Designing a nanobody against a plant glutathione S-transferase

The target is a glutathione S-transferase from a flowering plant (Mesangiospermae): MEEVNKVKLHGVGANPYSKRVELALRIKGIPYEYIEEDMSNKSQQLLLYNPVYKKIPVLVHNEKPVVESLIILEYIDETWKNNPRLLPDDPFERAKVRFWASFIQQELFEAMTRVVTCDGEVAAKAIDEVDEKMKVLEEGMKEFFPGSGPPFIDSENLGLLDILVCSIFSSYKAYEEVLGVKILDPERNPLIFCWVKTLKELPLVKELYPPHDKLVALLKIVRENALKASSST

The starting nanobody, numbered sequentially and not by an antibody scheme, is: EVQLVESGGGLVQPGRSLTLSCAASGFDFEDRIMGWYRQAPGKQRELVAAIKKETIIYADSVKGRFTISRDNAKNSIYLQMNSLRPEDTALYYCAAAEKGYRVFSYWGQGTQVTVSS

Predicted starting complex, target first:
């Protein structure tokens, strides 16, 4: 008897953590049912599946929930091994990829969040931090891109670092428009710039991410709400 | 199980030509990213050329002089090196990426190319 592979994703549209999981499923060619959650009125299923954090995304595979986007990505890669691999098979190469995944998530993404959600001196310092982290990432990524640029990117060889970069930088022009700063500069970060440009041109990525105008509108709302909350003291 | 065996290195005079070969085994060759790297004494290993299907890249220092090619029937890649210079002296490595990945994980033992008068 062939096993039924029923995959559901509980998420929120435009949420970068939900989009990581969607992109991974699409890279693997795995069909899934998308279930939009209302985080102001969380469904009973969401609360049952993730009682500890009560957050999206939640991947439900044959009625078994997996939570936390990076854990979900590794689950997907381990479960569907015959599809394109998100992580290398060699343990040492896999450790190097995991190191940079951690850096992107914990260092770069956190600094970029402060750029959006703060103002004044805190935002100015956060912009400097993003610039510093981008220099570190640019140097670190040279090992993963032979030659002077991102060779051979196509839908057959997208991996974990590509997914995370899409999560952060698919909306970089919206960030620049809303904030009036340059986040991704081809002179300072030529490798990362070419990498992001190439990824955004892939049909798989274009189909998944909202149009620019929608991202600008959503980012303005996120920033406005964050600034109101901080000003209440 | 993956094996990469380079051949064709040697001593040549400046301005001459040399062809390197790499025979691969232990994997599905046709769609694999393959490349040539080199390492001169006291220097870091550097990319020379890489190929996937019809897409090719070259280091700036070898553009117009070197040509990478691939023969899927023989599971081999080649490096045609023309107009050789003393600065091309190095140990040349064949490399392969893991299937569905873009980082080179498999390496041959290398073949020496020495360009001197």
């Amino acid at each position: 008897m062939e096993e039924v592979n029923k995959v559901k994703l509980h998420g929120v549209g435009a949420n970068p953590y939900s989009k990581r999981v969607e992109l991974a499923l699409r890279i693997k060619g795995i069909p899934y049912e998308y279930i939009e959650e209302d985080m102001s009125n969380k469904s009973q299923q969401l609360l049952l599946y993730n009682p500890v954090y009560k957050k999206i995304p939640v991947l439900v595979h044959n009625e078994k929930p997996v939570v936390e986007s990076l854990i979900i990505l590794e689950y997907i890669d381990e479960t569907w091994k015959n599809n394109p691999r998100l992580l290398p098979d060699d343990p040492f190469e896999r450790a190097k990829v995991r190191f940079w995944a951690s850096f992107i998530q914990q260092e770069l993404f956190e600094a970029m969040t402060r750029v959006v959600t703060c103002d004044g001196e805190v935002a100015a310092k956060a912009i400097d931090e993003v610039d510093e982290k981008m220099k570190v990432l640019e140097e670190g990524m040279k090992e993963f891109f032979p030659g002077s640029g991102p060779p051979f990117i196509d839908s057959e060889n997208l991996g974990l670092l590509d997914i995370l970069v899409c999560s952060i930088f698919s909306s970089y022009k919206a960030y620049e428009e809303v904030l009036g700063v340059k986040i991704l500069d081809p002179e300072r970060n030529p490798l990362i710039f070419c990498w992001v440009k190439t990824l955004k041109e892939l049909p798989l990525v274009k189909e998944l991410y909202p149009p620019h105008d929608k991202l600008v509108a959503l980012l303005k709302i996120v920033r406005e709400n964050a600034l109101k909350a901080s000003s209440s003291t | 199980e993956v094996q990469l065996v380079e051949s064709g290195g040697g001593l040549v005079q400046p301005g001459r030509s040399l062809t390197l070969s790499c025979a691969a085994s232990g994997f599905d060759f046709e769609d694999r990213i393959m490349g040539w790297y080199r390492q001169a004494p006291g220097k870091q290993r550097e990319l020379v050329a890489a190929i996937k299907k019809e897409t090719i890249i070259y280091a700036d220092s070898v553009k117009g002089r070197f040509t990478i090619s691939r023969d899927n029937a023989k599971n081999s890649i080649y490096l045609q090196m023309n107009s050789l210079r003393p600065e091309d002296t190095a140990l040349y490595y064949c490399a392969a990426a893991e299937k569905g990945y873009r980082v080179f994980s498999y390496w041959g033992q290398g073949t020496q190319v020495t360009v001197s008068s």

All structures and binding changes described here are computational predictions, not experimental observations.

The first step is T to L at position 55 in the binder's CDR2, where the threonine rests against target F152. The substitution is predicted to diminish binding, so the starting design remains the reference, the best design so far and the basis for the next step. The variant cannot be placed reliably on the target, leaving no new contacts to read. One possibility is that this spot prefers a side chain with a polar group.

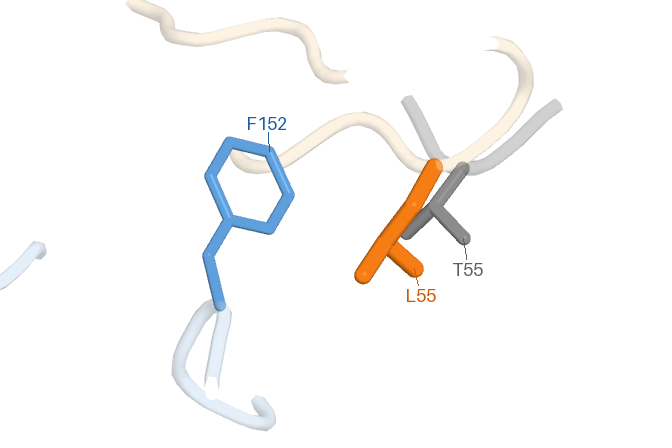
T to L at binder position 55 beside target F152, with the old side chain in gray, the new one in orange and the target in blue. Only one of the repeated predictions is pictured each time, with dashes for its possible hydrogen bonds; the description keeps to bonds found in a majority of the models.

Next comes A to F at position 50, another CDR2 residue touching target F152. This scores far below the reference and is dropped. No dependable binding mode emerges, but a likely explanation is that a phenyl ring cannot fit where the alanine's methyl group sits.

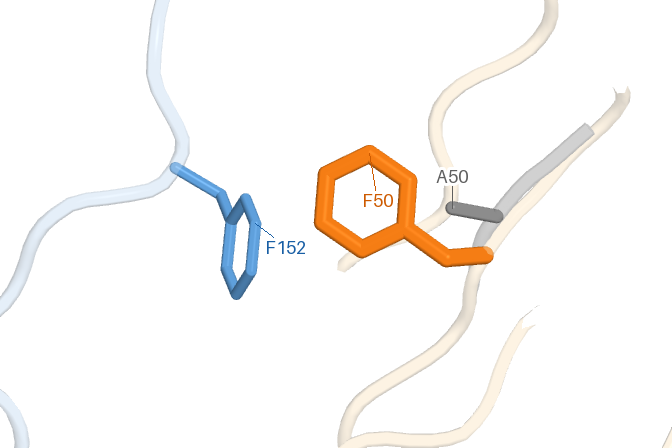
A to F at binder position 50, shown with target F152.

The third step combines I to V at position 57 in CDR2 with G to P at position 100 and V to L at position 103 in CDR3. Binder I57 lies against target P146, P151 and F152, G100 grazes target R85, E156 and N157, and V103 meets target F144. The combination ranks worse and is discarded. Its placement is uncertain, and the substitutions cannot be judged separately. Valine might give up some packing, proline might constrain the loop, or leucine might fit less well.

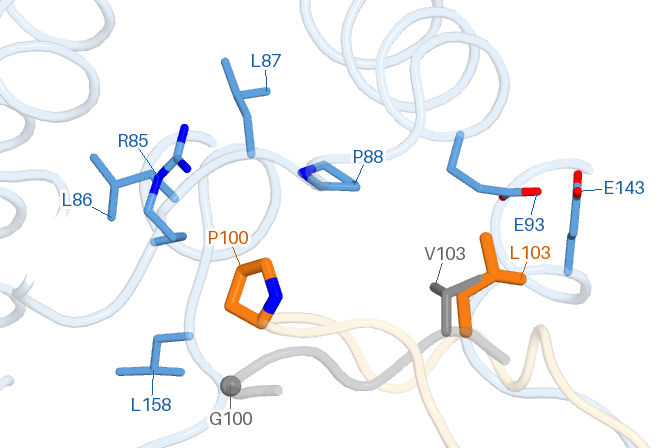
G to P at binder position 100 and V to L at position 103, with target residues including R85, P88, E93 and E143.

The fourth step is K to Y at position 52 in CDR2. The lysine leans on target F152 and forms a salt bridge with target D154. Predicted affinity is higher, and this variant becomes the reference. Binder Y52 contacts target F152, D154 and N157 and hydrogen bonds to D154, while neighboring K53 takes over the salt bridge. Binder R102 also shifts its packing from target N157 to F145. The likely benefit is that the binder gains an aromatic ring beside F152 while still pairing a charge with D154.

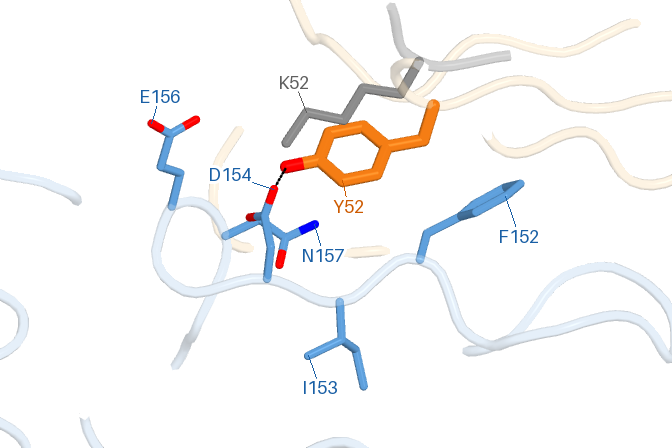
K to Y at binder position 52, with target F152, I153, D154, E156 and N157.

With Y52 in place, the next substitution is A to L at position 50, again replacing the methyl group against target F152. It is predicted to impair binding, so alanine stays. The leucine reaches target P146 as well as F152, but binder Y52 loses its contact with target N157, and binder F104 loses target P146. Together with the phenylalanine result, this suggests that space is tight and extra bulk disturbs the surrounding fit.

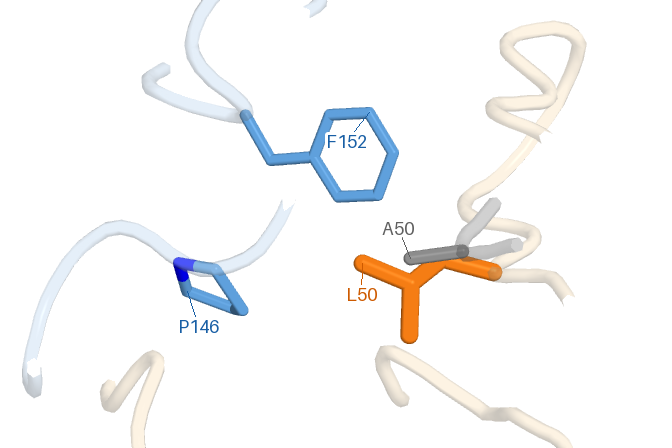
A to L at binder position 50, with target P146 and F152.

The sixth step is T to K at position 55, where the threonine still touches target F152. The variant ranks about level with the reference and is not adopted. Lysine keeps the F152 contact, binder R102 swaps target F145 for N157, and binder I57 loses a contact with target G149. Lysine's hydrocarbon stem seems able to stand in for threonine, while its charged tip finds no steady partner in this design.

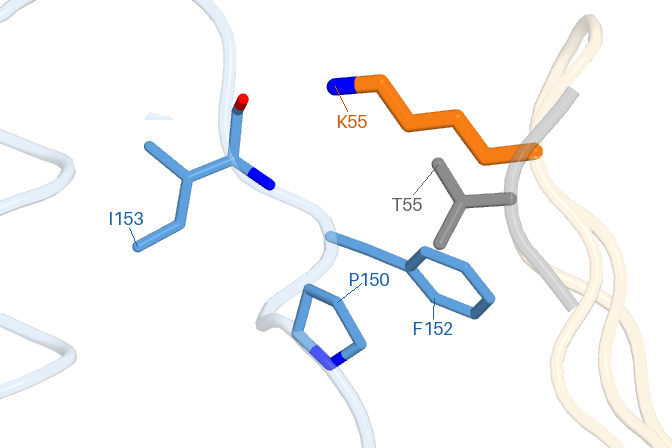
T to K at binder position 55, with target P150, F152 and I153.

The seventh step joins I to L at position 33 in CDR1 with E to L at position 98 and Y to R at position 101 in CDR3. Binder I33 touches target F152, and Y101 lies on target P88 and V97. Binder E98 contacts target P88 and D89 and hydrogen bonds to the backbone of D89 and D90, although its negative charge is close to that of D89. The set scores below the reference and is left behind. L33 still meets target F152, but L98 has no lasting contact, and R101 exchanges the tyrosine's packing for a hydrogen bond to the backbone of target R85. The lost contacts may outweigh any relief from charge repulsion, though no single substitution can be blamed.

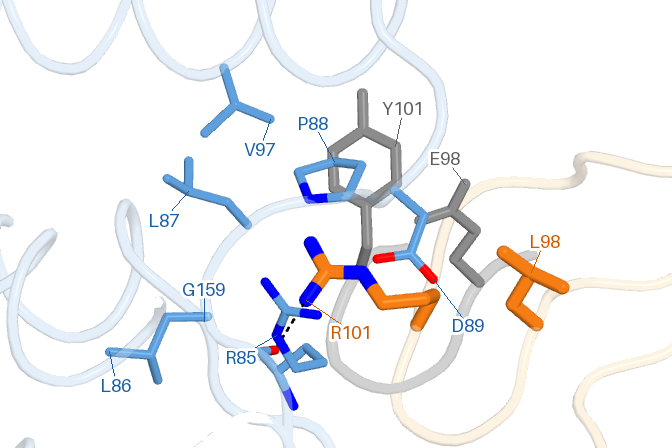
Y to R at binder position 101 and E to L at position 98, with target residues including R85, P88, D89 and V97.

Then comes I to R at position 57. In the current reference, the isoleucine sits against target P146, G147, G149 and F152. The substitution is predicted to boost binding, giving a new reference with Y52 and R57. The arginine hydrogen bonds to the backbone of target F145, P146, G147, G149 and P150, and lies along F145, S148, G149 and F152. Binder Y58 gains a backbone-to-backbone hydrogen bond with target S148, and binder D60 also bonds to that serine. In CDR3, V103 picks up target E93 while F104 leaves target P146.

This target loop is rich in glycine and proline, so its main polar features are backbone carbonyls. Arginine's long stem and broad hydrogen-bond-donating head probably suit it well, whereas an isoleucine side chain can only pack.

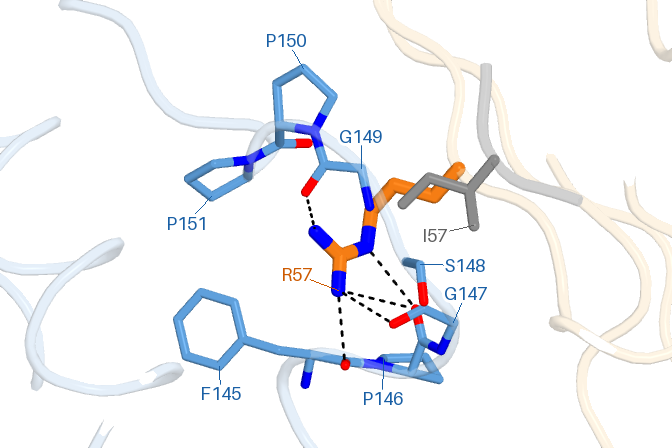
I to R at binder position 57, with the target loop from F145 to P151.

The ninth step makes Y to I at position 52, R to H at position 57 and E to Y at position 98. Beforehand, Y52 engages target F152, D154 and N157, R57 bonds along the target loop's backbone, and E98 touches and bonds to target D89. Predicted affinity is much lower, and the reference stands. The modelled complex is too uncertain to interpret. Isoleucine lacks tyrosine's hydroxyl and histidine lacks arginine's reach, so lost hydrogen bonds are a plausible cause, but each substitution's share is unknown.

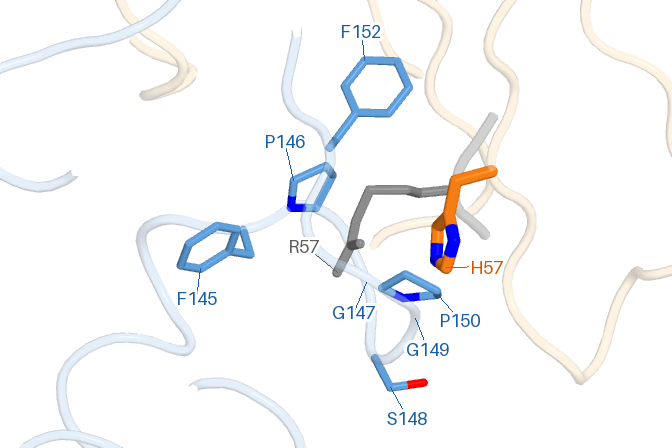
R to H at binder position 57, with target F145 through P150 and F152.

The tenth step brings together T to K at position 55, Y to K at position 101 and F to P at position 104. Binder T55 now touches target P150 and F152. In CDR3, Y101 rests on target P88 and bonds through its backbone to target N157, while F104 has no persistent partner. The variant ranks better, and all three substitutions enter the reference.

K55 keeps the threonine's contacts and adds hydrogen bonds to the backbone of target P151 and I153. K101 only brushes target R85 and D89, and P104 makes no stable contact. Packing against target N157 passes from binder Y52 to R102, and binder E98 loses its hold on target D89. The K55 bonds are a tempting explanation, but that substitution alone was neutral earlier. R57 may have changed its surroundings, or the CDR3 substitutions may contribute, and this step cannot tell these apart.

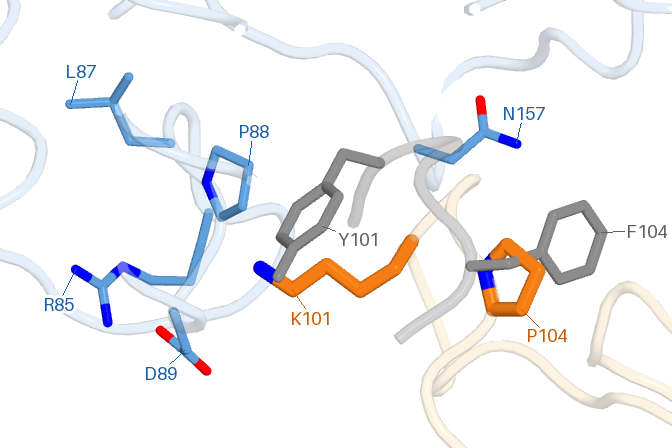
Y to K at binder position 101 and F to P at position 104, with target R85, L87, P88, D89 and N157.

Next is R to Y at position 57, where the arginine bonds to the target backbone between F145 and P150. This is predicted to impair binding severely and is not kept. Tyrosine touches only target G147 and F152 and makes none of those bonds. Binder K55 also loses target P150 and P151, and binder Y58 loses its bond to target S148. Arginine therefore appears to support its neighbors' contacts as well as making its own.

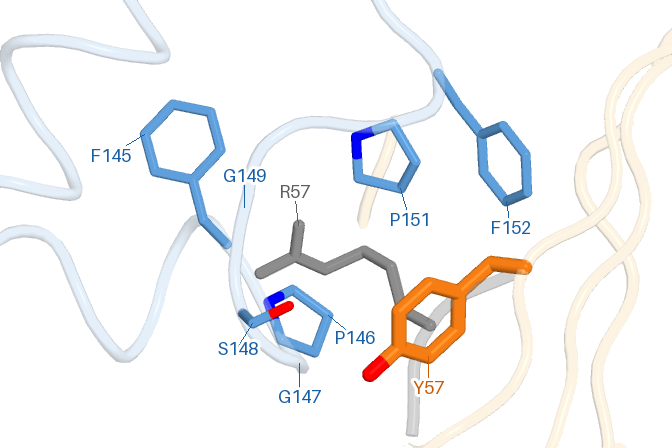
R to Y at binder position 57, with target F145 through G149, P151 and F152.

The twelfth step, R to L at position 57, replaces the same loop-binding arginine. It scores far below the reference, so R57 stays. Leucine also reaches only target G147 and F152, with the same losses at binder K55 and Y58, although binder V103 gains target F144. Neither aromatic nor aliphatic packing seems able to replace the backbone hydrogen bonds.

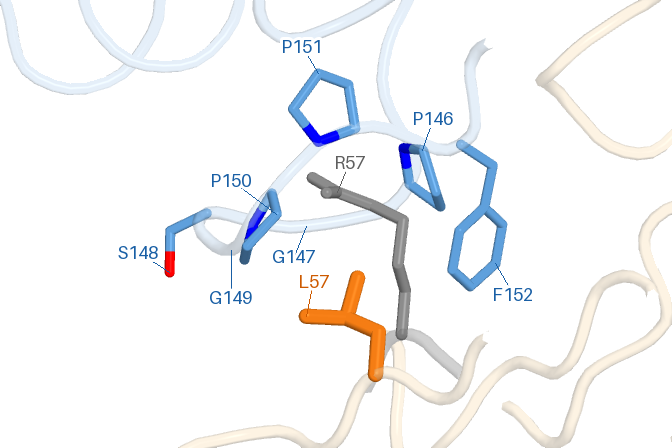
R to L at binder position 57, with target P146 through F152.

The following step is G to L at position 100 in CDR3, where the glycine only skims target E156 and N157. It ranks far worse, and glycine is retained. There is no trustworthy complex to explain the drop. Glycine may permit a backbone shape or close approach that larger residues cannot, which would also fit the earlier combination containing proline here.

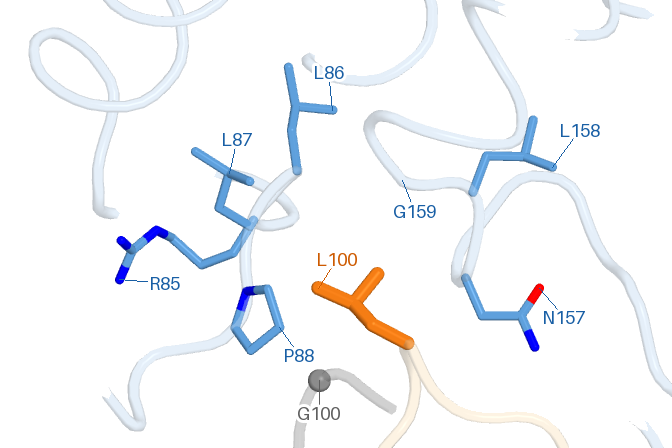
G to L at binder position 100, with the old binder overlaid on the new pose and target R85 through P88 and N157 through G159 drawn.

The fourteenth step is A to Q at position 59 in CDR2, where the alanine makes slight contact with target G147. Predicted affinity is far lower, and the substitution is rejected. Glutamine forms no consistent contact with the target, and the contacts do not account for so large a change. Crowding between binder Y58 and D60, which both bond to target S148, is one possibility.

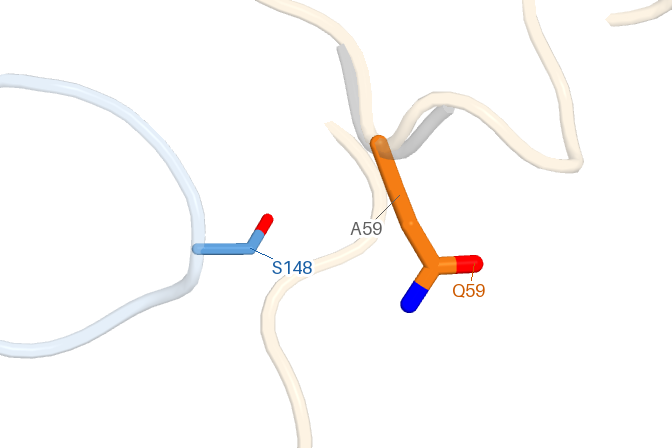
A to Q at binder position 59, with the old binder overlaid on the new pose and target S148 drawn.

The best design overall is the one from the tenth step. It carries Y52, K55, R57, K101 and P104, ranks far better than the starting nanobody and has a confidently predicted interface.

Its sequence is: EVQLVESGGGLVQPGRSLTLSCAASGFDFEDRIMGWYRQAPGKQRELVAAIYKEKIRYADSVKGRFTISRDNAKNSIYLQMNSLRPEDTALYYCAAAEKGKRVPSYWGQGTQVTVSS

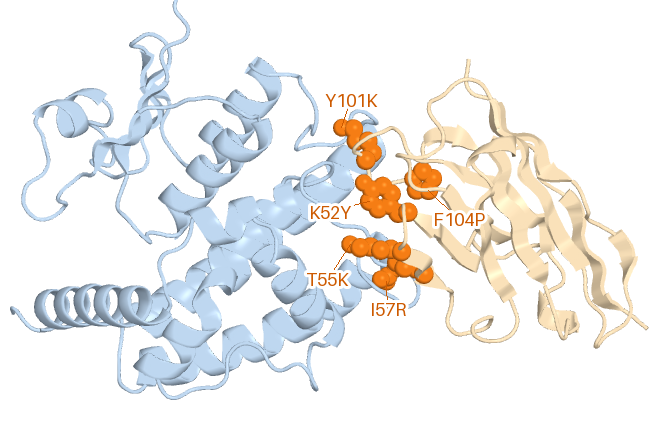
The whole final complex, with the target in pale blue, the binder in pale orange and the side chains that differ from the start as orange spheres.

The predictions favor a binder whose CDR2 grips the target loop from F145 to N157, combining backbone hydrogen bonds with packing around target F152. On the binder, the clearest preferences are arginine at position 57 to engage that backbone and tyrosine at position 52 to bridge target F152 and D154. Binder I33 and A50 add nonpolar contact with F152, L47 covers target P146, and Y58 and D60 hold target S148. Positive side chains meet the nearby acids, with binder K53 paired to target D154 and E156 and binder R102 to target D162. Lysine at position 55 adds backbone bonds, though it is favored only as part of a set with K101 and P104.

The predictions argue against bulk at binder position 50, leucine at 55, and trading R57 for a side chain that mainly packs. They also favor keeping the small G100 and A59, which hardly contact the target but are costly to replace with leucine and glutamine, respectively.